# A nanobody against an Actinokineospora carrier domain protein

The starting design is a 114-residue nanobody that sits against loops and nearby helical residues of a carrier domain-containing protein from Actinokineospora. The target shown may be just one domain of that protein. Every structure and binding outcome here is a computed prediction, and none comes from an experiment.

Target sequence: MSGVPGGARTIEAVTRFVLERFLPDVPADELDPDLDLVAAGVLDSLGVLRLLTWLQDTYDVPAHEVDLVELRSVRAVARLAETPVRAG

Starting design: QVQLVESGGGLVQAEGSLRLSCLVSGDTISNKVMGWYRQAPGKQREFVARIIGEGKISYADSVRGRFTISKDNSKKTLYLQMGSLQPEDTAVYYCRLYRGSPYWGQGTQVTVSS

Predicted starting complex, target first:
């Protein structure tokens, strides 16, 4: 939570996930964190599901509580990932 | 169904110019991730130029300053203006669209003679 430097590190992690799975051979500095990945066609419905699974596994985001509108850009996903999830 | 059709290739002398076009059918190209790649005989397909959304443009170092990528959203067409062509630019040029998985056109041959 507070031990990770601000949104920049989370944006970097989300960017890496998106590039590795949906935008192969695109360098990280080319992906605007505000690009609408669904409108761009980068994320289809399967892609959104893969992203949800990754968020649940990596950041303990409870998938059933995610508003799917939050899964459209790297910045929006990073904000969701930075939302505190209480241990126990 | 989405299809990409490249055109504009041909034979040109060194220092010449060509303009490639890539017509997309079955989808819009506004806000999309698209690019040009090329493959010379015996080599791997390599990146040439990319446009992401409506503003981020990138070039391979070997073509920077000589090639210009652009698009016309209303015509659903991606362009590559190639100037100062050299024999090493000889390749099949491919249009690419990222849409779930990458789509490729069939390619257009560019041959630069010395």
């Amino acid at each position: 939570m507070s031990g990770v430097p601000g949104g920049a590190r989370t944006i970097e992690a989300v960017t890496r996930f998106v590039l590795e799975r949906f935008l192969p051979d695109v360098p990280a500095d080319e992906l605007d964190p505000d690009l609408d990945l669904v409108a761009a066609g980068v994320l289809d419905s399967l892609g959104v599901l893969r992203l949800l699974t990754w968020l649940q596994d990596t950041y303990d985001v409870p998938a059933h509580e995610v508003d799917l509108v939050e899964l459209r850009s790297v910045r929006a996903v990073a904000r969701l990932a930075e939302t505190p999830v209480r241990a126990g | 169904q989405v299809q990409l059709v490249e055109s504009g290739g041909g034979l040109v002398q060194a220092e010449g110019s060509l303009r490639l076009s890539c017509l997309v059918s079955g989808d819009t190209i506004s806000n999309k991730v698209m690019g040009w790649y090329r493959q010379a005989p015996g080599k791997q397909r390599e990146f040439v130029a990319r446009i992401i959304g409506e503003g981020k443009i990138s070039y391979a170092d070997s073509v920077r300053g000589r090639f210009t990528i652009s698009k016309d959203n209303s015509k659903k067409t991606l362009y590559l203006q190639m100037g100062s062509l050299q024999p090493e630019d000889t390749a099949v040029y491919y249009c690419r669209l990222y849409r779930g998985s990458p789509y490729w056109g069939q390619g257009t041959q560019v041959t630069v003679s010395s």

Residues are numbered sequentially along each chain, not by an antibody scheme.

The binder's Tyr37, Arg50, Arg96 and Tyr98 gather around the target's Asp25, while its CDR2 loop meets the target's Glu30. In CDR1, Lys32 and Val33 rest against target Ala40 and Leu23, respectively. In CDR3, the backbone of Gly100 hydrogen-bonds to that of target Gly41. Each new design is made from the best one so far, called the parent.

## CDR2 beside the target's Glu30 and Leu35

The binder's Ile52 lies against target Glu30. Does I52R compromise binding relative to the parent?

Result: Yes, predicted binding is far worse. No reliable pose emerges, so there are no new contacts to read. Arginine might seem a natural partner for glutamate, but this spot may need a compact, nonpolar side chain.

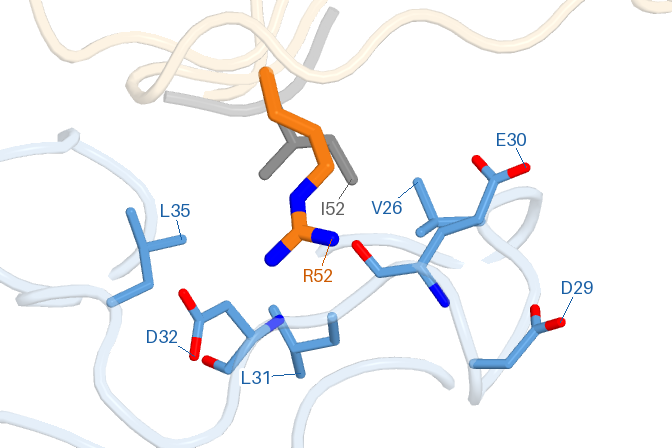
I52R, with the old side chain in gray, the new one in orange, and target residues including Glu30 and Leu31 in blue. Dashes in these pictures mark polar contacts in a single prediction; the text goes by what most predictions agree on, which may be fewer bonds.

The binder's Gly53 only grazes target Leu35. Would G53M be likely to loosen the binder's hold?

Result: Yes, the modelled hold weakens. Methionine does settle against Leu35, but that contact may not repay the loss of glycine's small size and backbone freedom.

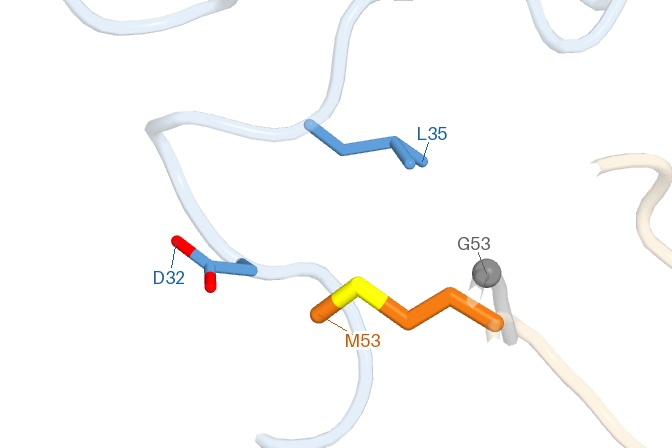
G53M beside target Asp32 and Leu35.

G53N puts a smaller, polar side chain on the same glycine near target Leu35. Which word fits its binding, stronger or weaker?

Result: Weaker, by prediction. Asparagine merely brushes target Asp32 and Leu35, and the binder's Lys32 gains a contact with target Gly41. With polar and nonpolar replacements both falling short, the cost probably lies in giving up glycine.

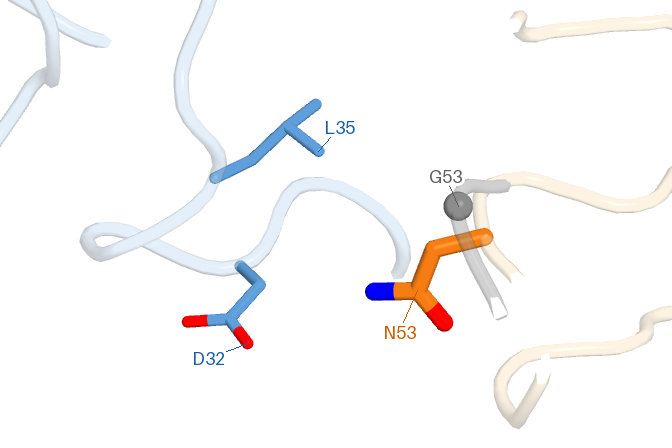
G53N beside target Asp32 and Leu35.

## CDR3 and CDR2 along the target's loops

The binder's Tyr98 rests on target Leu23 and Val26 and hydrogen-bonds to Asp25. What is the likely effect of Y98A?

Result: A predicted loss in binding. The binder can no longer be placed with confidence, plausibly because a methyl group cannot cover the hydrophobic surface that the ring does.

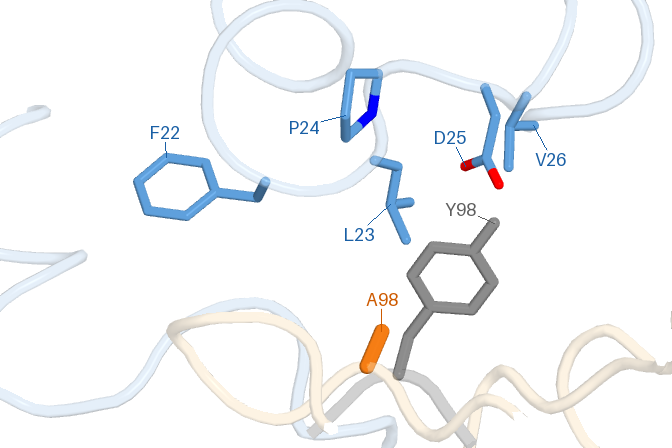
Y98A with target residues Phe22 through Val26.

Y98N exchanges that ring, with its contacts to target Leu23, Asp25 and Val26, for a short amide. Does this compromise binding?

Result: Yes, computed binding falls below the parent's. Asparagine keeps only the contact with Leu23, which suggests that it is too short and polar to span the patch.

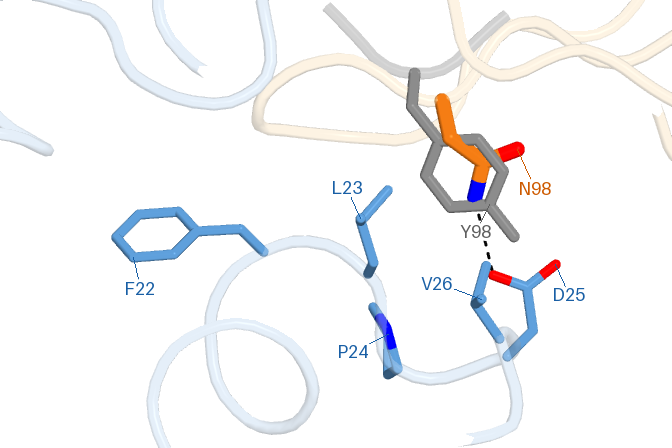
Y98N with target Leu23, Asp25 and Val26.

Back in CDR2, Gly53 lies just within reach of target Leu35. Would G53F be likely to compromise the hold?

Result: Yes, the hold is expected to slacken, and the pose becomes uncertain. A ring presumably meets the same difficulty as the other replacements, a site with little room or a backbone that favors glycine.

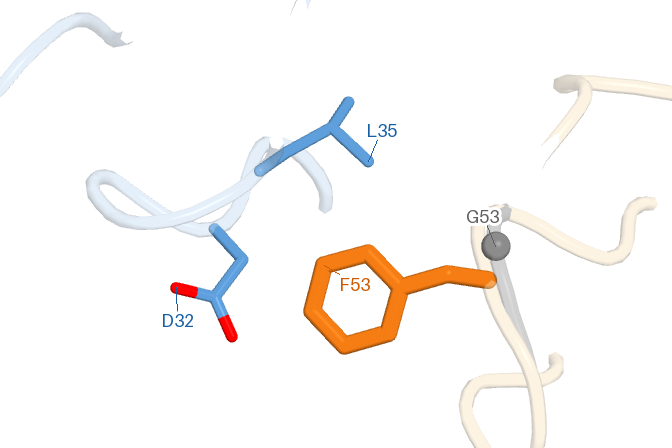
G53F near target Asp32 and Leu35.

## The arginines facing the target's Asp25

The binder's Arg50 forms salt bridges with target Asp25 and Glu30, hydrogen-bonds to the Asp25 backbone and leans on Val26. Is binding stronger or weaker with R50F?

Result: Much weaker in the prediction, with no dependable pose. The mutation removes a charge and adds a rigid ring at once, so it does not show that the salt bridges are needed. The ring may simply fail to fit.

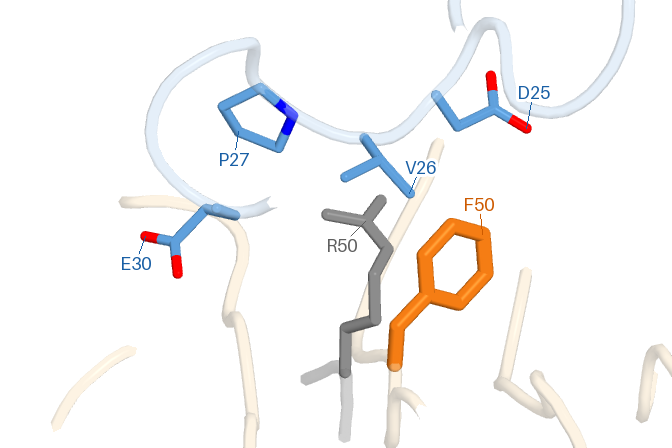
R50F with target Asp25, Val26, Pro27 and Glu30.

In CDR3, Arg96 also makes a salt bridge with target Asp25. What is the likely effect of R96M?

Result: No real change is predicted, and the parent stays. Methionine finds no steady partner, while the binder's Tyr98 picks up target Val42. Either the salt bridge adds little or the new packing offsets its loss.

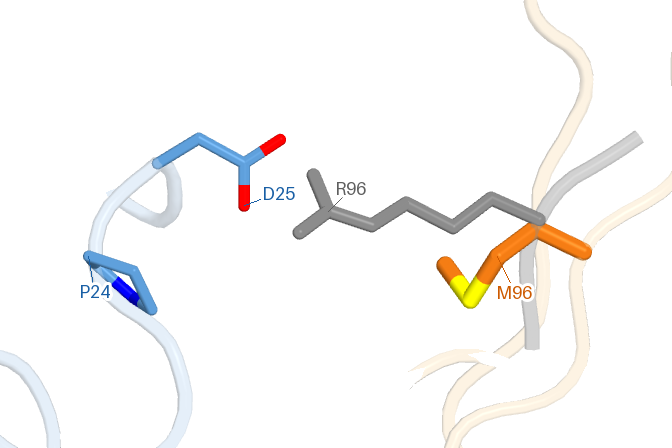
R96M near target Pro24 and Asp25.

R50A cuts the arginine that engages target Asp25, Val26 and Glu30 down to a methyl group. Does it compromise binding relative to the parent?

Result: No, predicted binding improves, and this design becomes the parent. Alanine hardly reaches Val26, but contacts shift around it. The binder's Phe47 now lies against target Val26 and Pro27, and its Val33 makes a backbone-to-backbone hydrogen bond with target Ala40. Binder residues Ile52 and Ser58 let go of target Glu30.

A small residue probably lets the surfaces settle together in a way that neither arginine nor phenylalanine allows. Salt bridges can be worth less than they appear, because charged groups must shed water to form them.

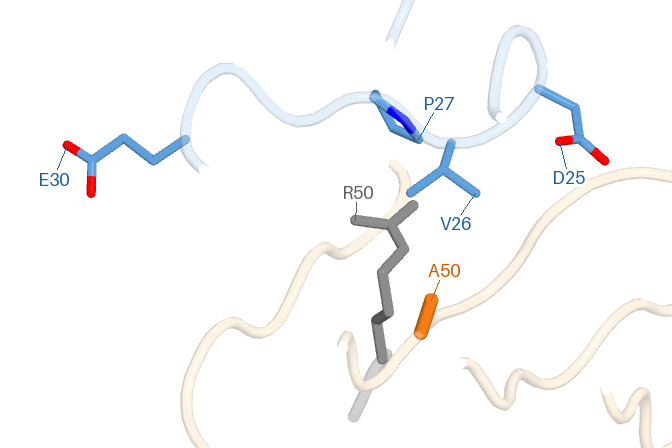
R50A with target Asp25, Val26, Pro27 and Glu30.

## CDR1 and CDR3 around the target's Ala40

The binder's Asn31 makes only glancing contact with target Leu35 and Ala40. Would N31D be likely to weaken the hold?

Result: Yes, the computed hold is weaker. Aspartate sits against target Ala39, and the binder's Lys32 hydrogen-bonds to that residue's backbone, but its Lys56 loses contact with target Leu31. That loss may matter, as may adding negative charge near an acidic surface.

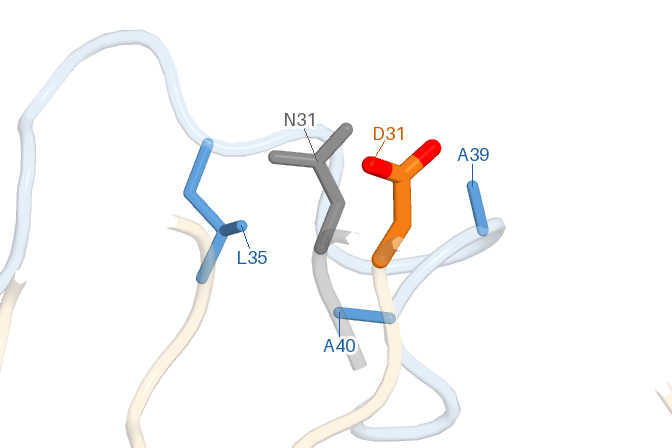
N31D with target Leu35, Ala39 and Ala40.

In the parent carrying R50A, Tyr98 touches target Leu23 and Gly41 and still hydrogen-bonds to Asp25. What is Y98A likely to do in this setting?

Result: It brings a large predicted loss, and no trustworthy pose remains. The rearranged interface appears to depend heavily on a big side chain here.

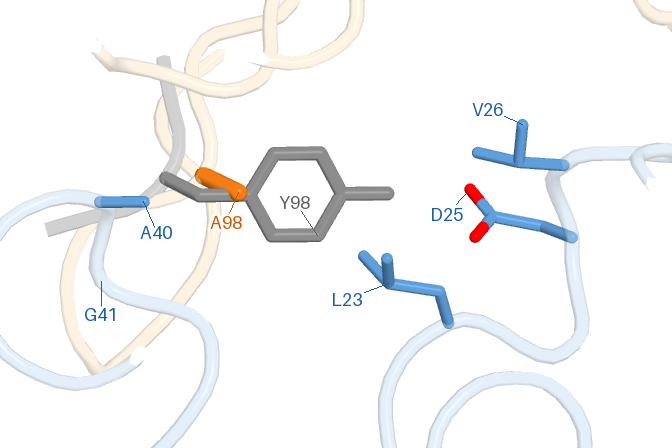
Y98A with target Leu23, Asp25, Val26, Ala40 and Gly41.

The binder's Val33 hydrogen-bonds to target Ala40, backbone to backbone. Does V33Y compromise binding?

Result: Yes, modelled binding drops sharply, and the binder's placement is uncertain. Tyrosine has the same backbone groups, but its bulk may keep them from approaching the target.

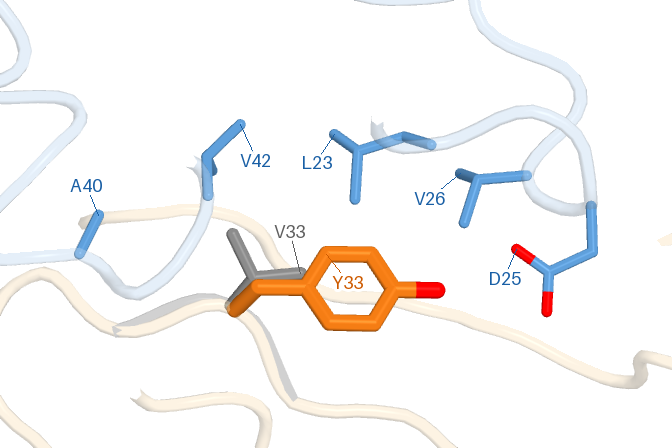
V33Y laid onto the parent's pose, with target residues including Leu23, Ala40 and Val42.

Next door, the binder's Lys32 leans on target Ala40. Would K32Y be likely to loosen the hold?

Result: Yes, the predicted hold is far weaker. Without a reliable pose the reason is a guess, but a stiff ring may be unable to lie along the target's helix as a flexible lysine can.

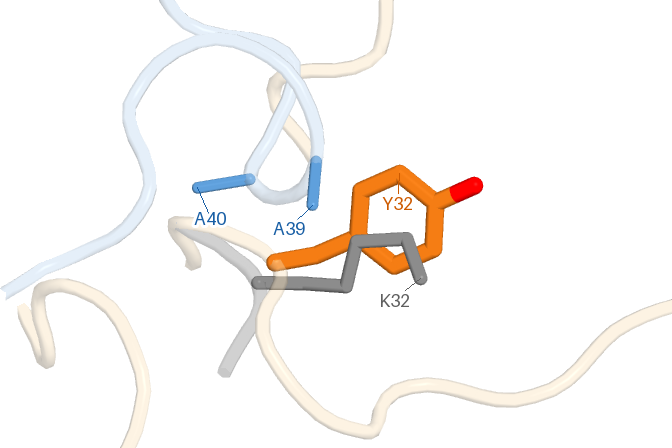
K32Y beside target Ala39 and Ala40.

N31F places a ring where the binder's asparagine skims target Leu35 and Ala40. Stronger or weaker?

Result: Weaker, as modelled. The binder adopts a different pose, in which phenylalanine only just reaches target Glu30. This suggests that the original arrangement does not readily accommodate the ring.

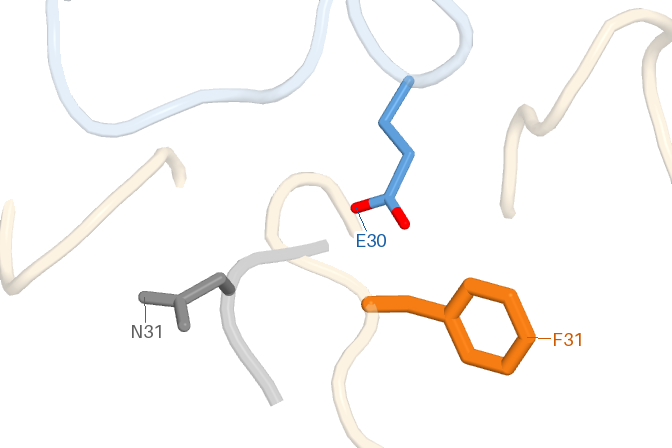
N31F with target Glu30, the parent laid onto the new pose.

## Around the target's Leu23 to Leu35

In the parent, the binder's Ser58 hydrogen-bonds to the backbone of target Pro27. What is the likely effect of S58R?

Result: A loss in binding is expected. Arginine contacts target Ala28 and forms a salt bridge with Glu30. The binder's Tyr37 also gains a hydrogen bond to the backbone of target Asp25, and its Tyr98 reaches target Val26. However, binder Phe47 comes away from Val26, and binder Ile52 and Lys56 leave target Leu31. The added contacts apparently do not make up for that packing and the serine's bond.

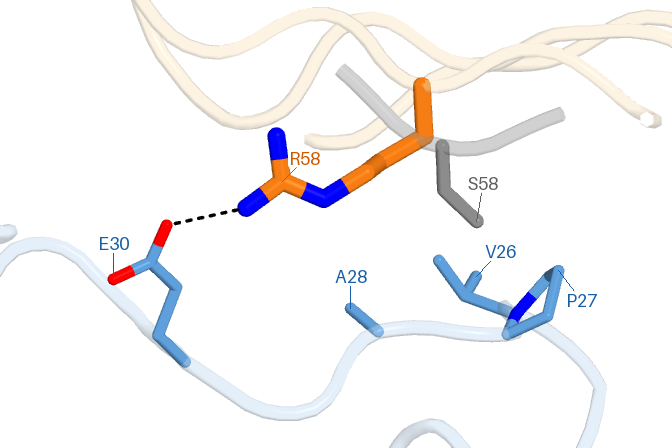
S58R with target Val26, Pro27, Ala28 and Glu30.

Y98W enlarges the binder's ring that touches target Leu23 and Gly41, and removes the hydroxyl from a residue that hydrogen-bonds to target Asp25. Does it compromise binding?

Result: No, it is a predicted improvement, and Y98W joins R50A in the parent. Tryptophan covers target Leu23 and Val26, with no hydrogen bond to Asp25. Taken with alanine and asparagine, this suggests that broad hydrophobic coverage matters more here than that bond.

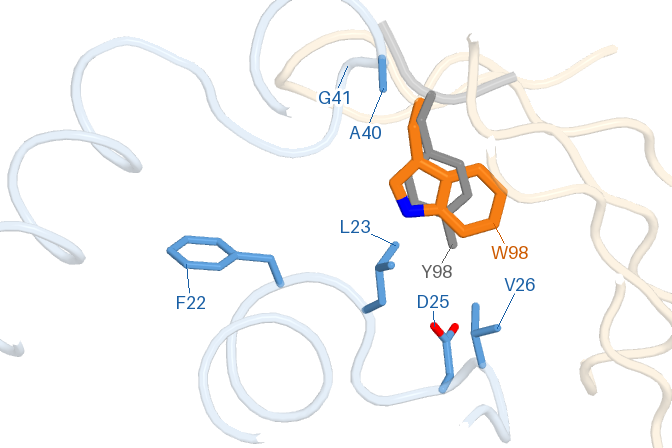
Y98W with target residues including Leu23, Asp25, Val26 and Gly41.

The binder's Lys56 now forms a salt bridge with target Glu30. Would K56I be likely to compromise the hold?

Result: Unlikely; the hold is predicted to tighten, and the mutation is carried forward. Isoleucine nestles against target Glu30 and Leu31. Burying a branched, nonpolar side chain beside a leucine is probably worth more than a charge pair made by a mobile lysine.

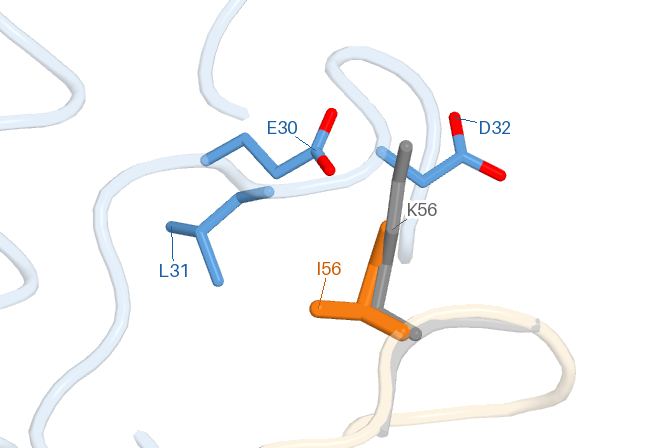
K56I with target Glu30, Leu31 and Asp32.

The binder's Asn31 still sits at the fringe of target Leu35 and Ala40. Is binding stronger or weaker with N31M?

Result: Neither; predicted binding is about equal, so the parent keeps asparagine. Methionine makes fuller contact with Leu35. Being neutral and flexible, it may avoid the difficulties of aspartate and phenylalanine, though the contacts do not explain why the added packing brings no gain.

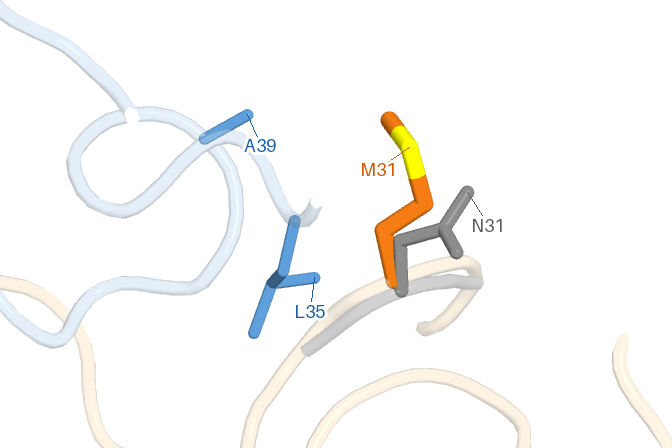
N31M beside target Leu35 and Ala39.

## The whole interface

The best design overall carries R50A, K56I and Y98W. Its predicted binding is far better than the starting design's, and its interface is modelled with confidence.

Final design: QVQLVESGGGLVQAEGSLRLSCLVSGDTISNKVMGWYRQAPGKQREFVAAIIGEGIISYADSVRGRFTISKDNSKKTLYLQMGSLQPEDTAVYYCRLWRGSPYWGQGTQVTVSS

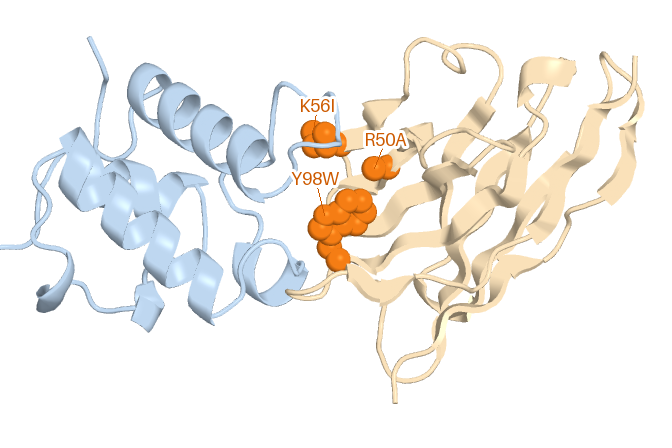
The final complex, with the target in pale blue, the binder in pale orange and the side chains that differ from the start as orange spheres.

What does this target want from a binder? Although the site is rich in acidic residues, the predictions favor covering the hydrophobic ones between them. That means a large aromatic at binder position 98, with tryptophan the best of those tried, over target Leu23 and Val26. It also means isoleucines at 52 and 56 against target Leu31, and a small residue at 50, which appears to let the framework's Phe47 reach target Val26 and Pro27.

Polar contacts surround this packing. The binder's Val33, Ser58 and Gly100 hydrogen-bond to the target backbone at Ala40, Pro27 and Gly41, respectively. Its Tyr37 and Arg96 engage target Asp25, although the arginine looks replaceable in the starting design. The predictions also favor keeping the binder's Gly53 and Lys32, along with a neutral, nonaromatic residue at 31.

They disfavor shrinking the side chain at binder position 98, placing aromatic rings at 31, 32, 33, 50 or 53, and adding arginine at 52 or 58 near the target's Glu30. On this surface, a new salt bridge is not expected to pay if it costs hydrophobic packing.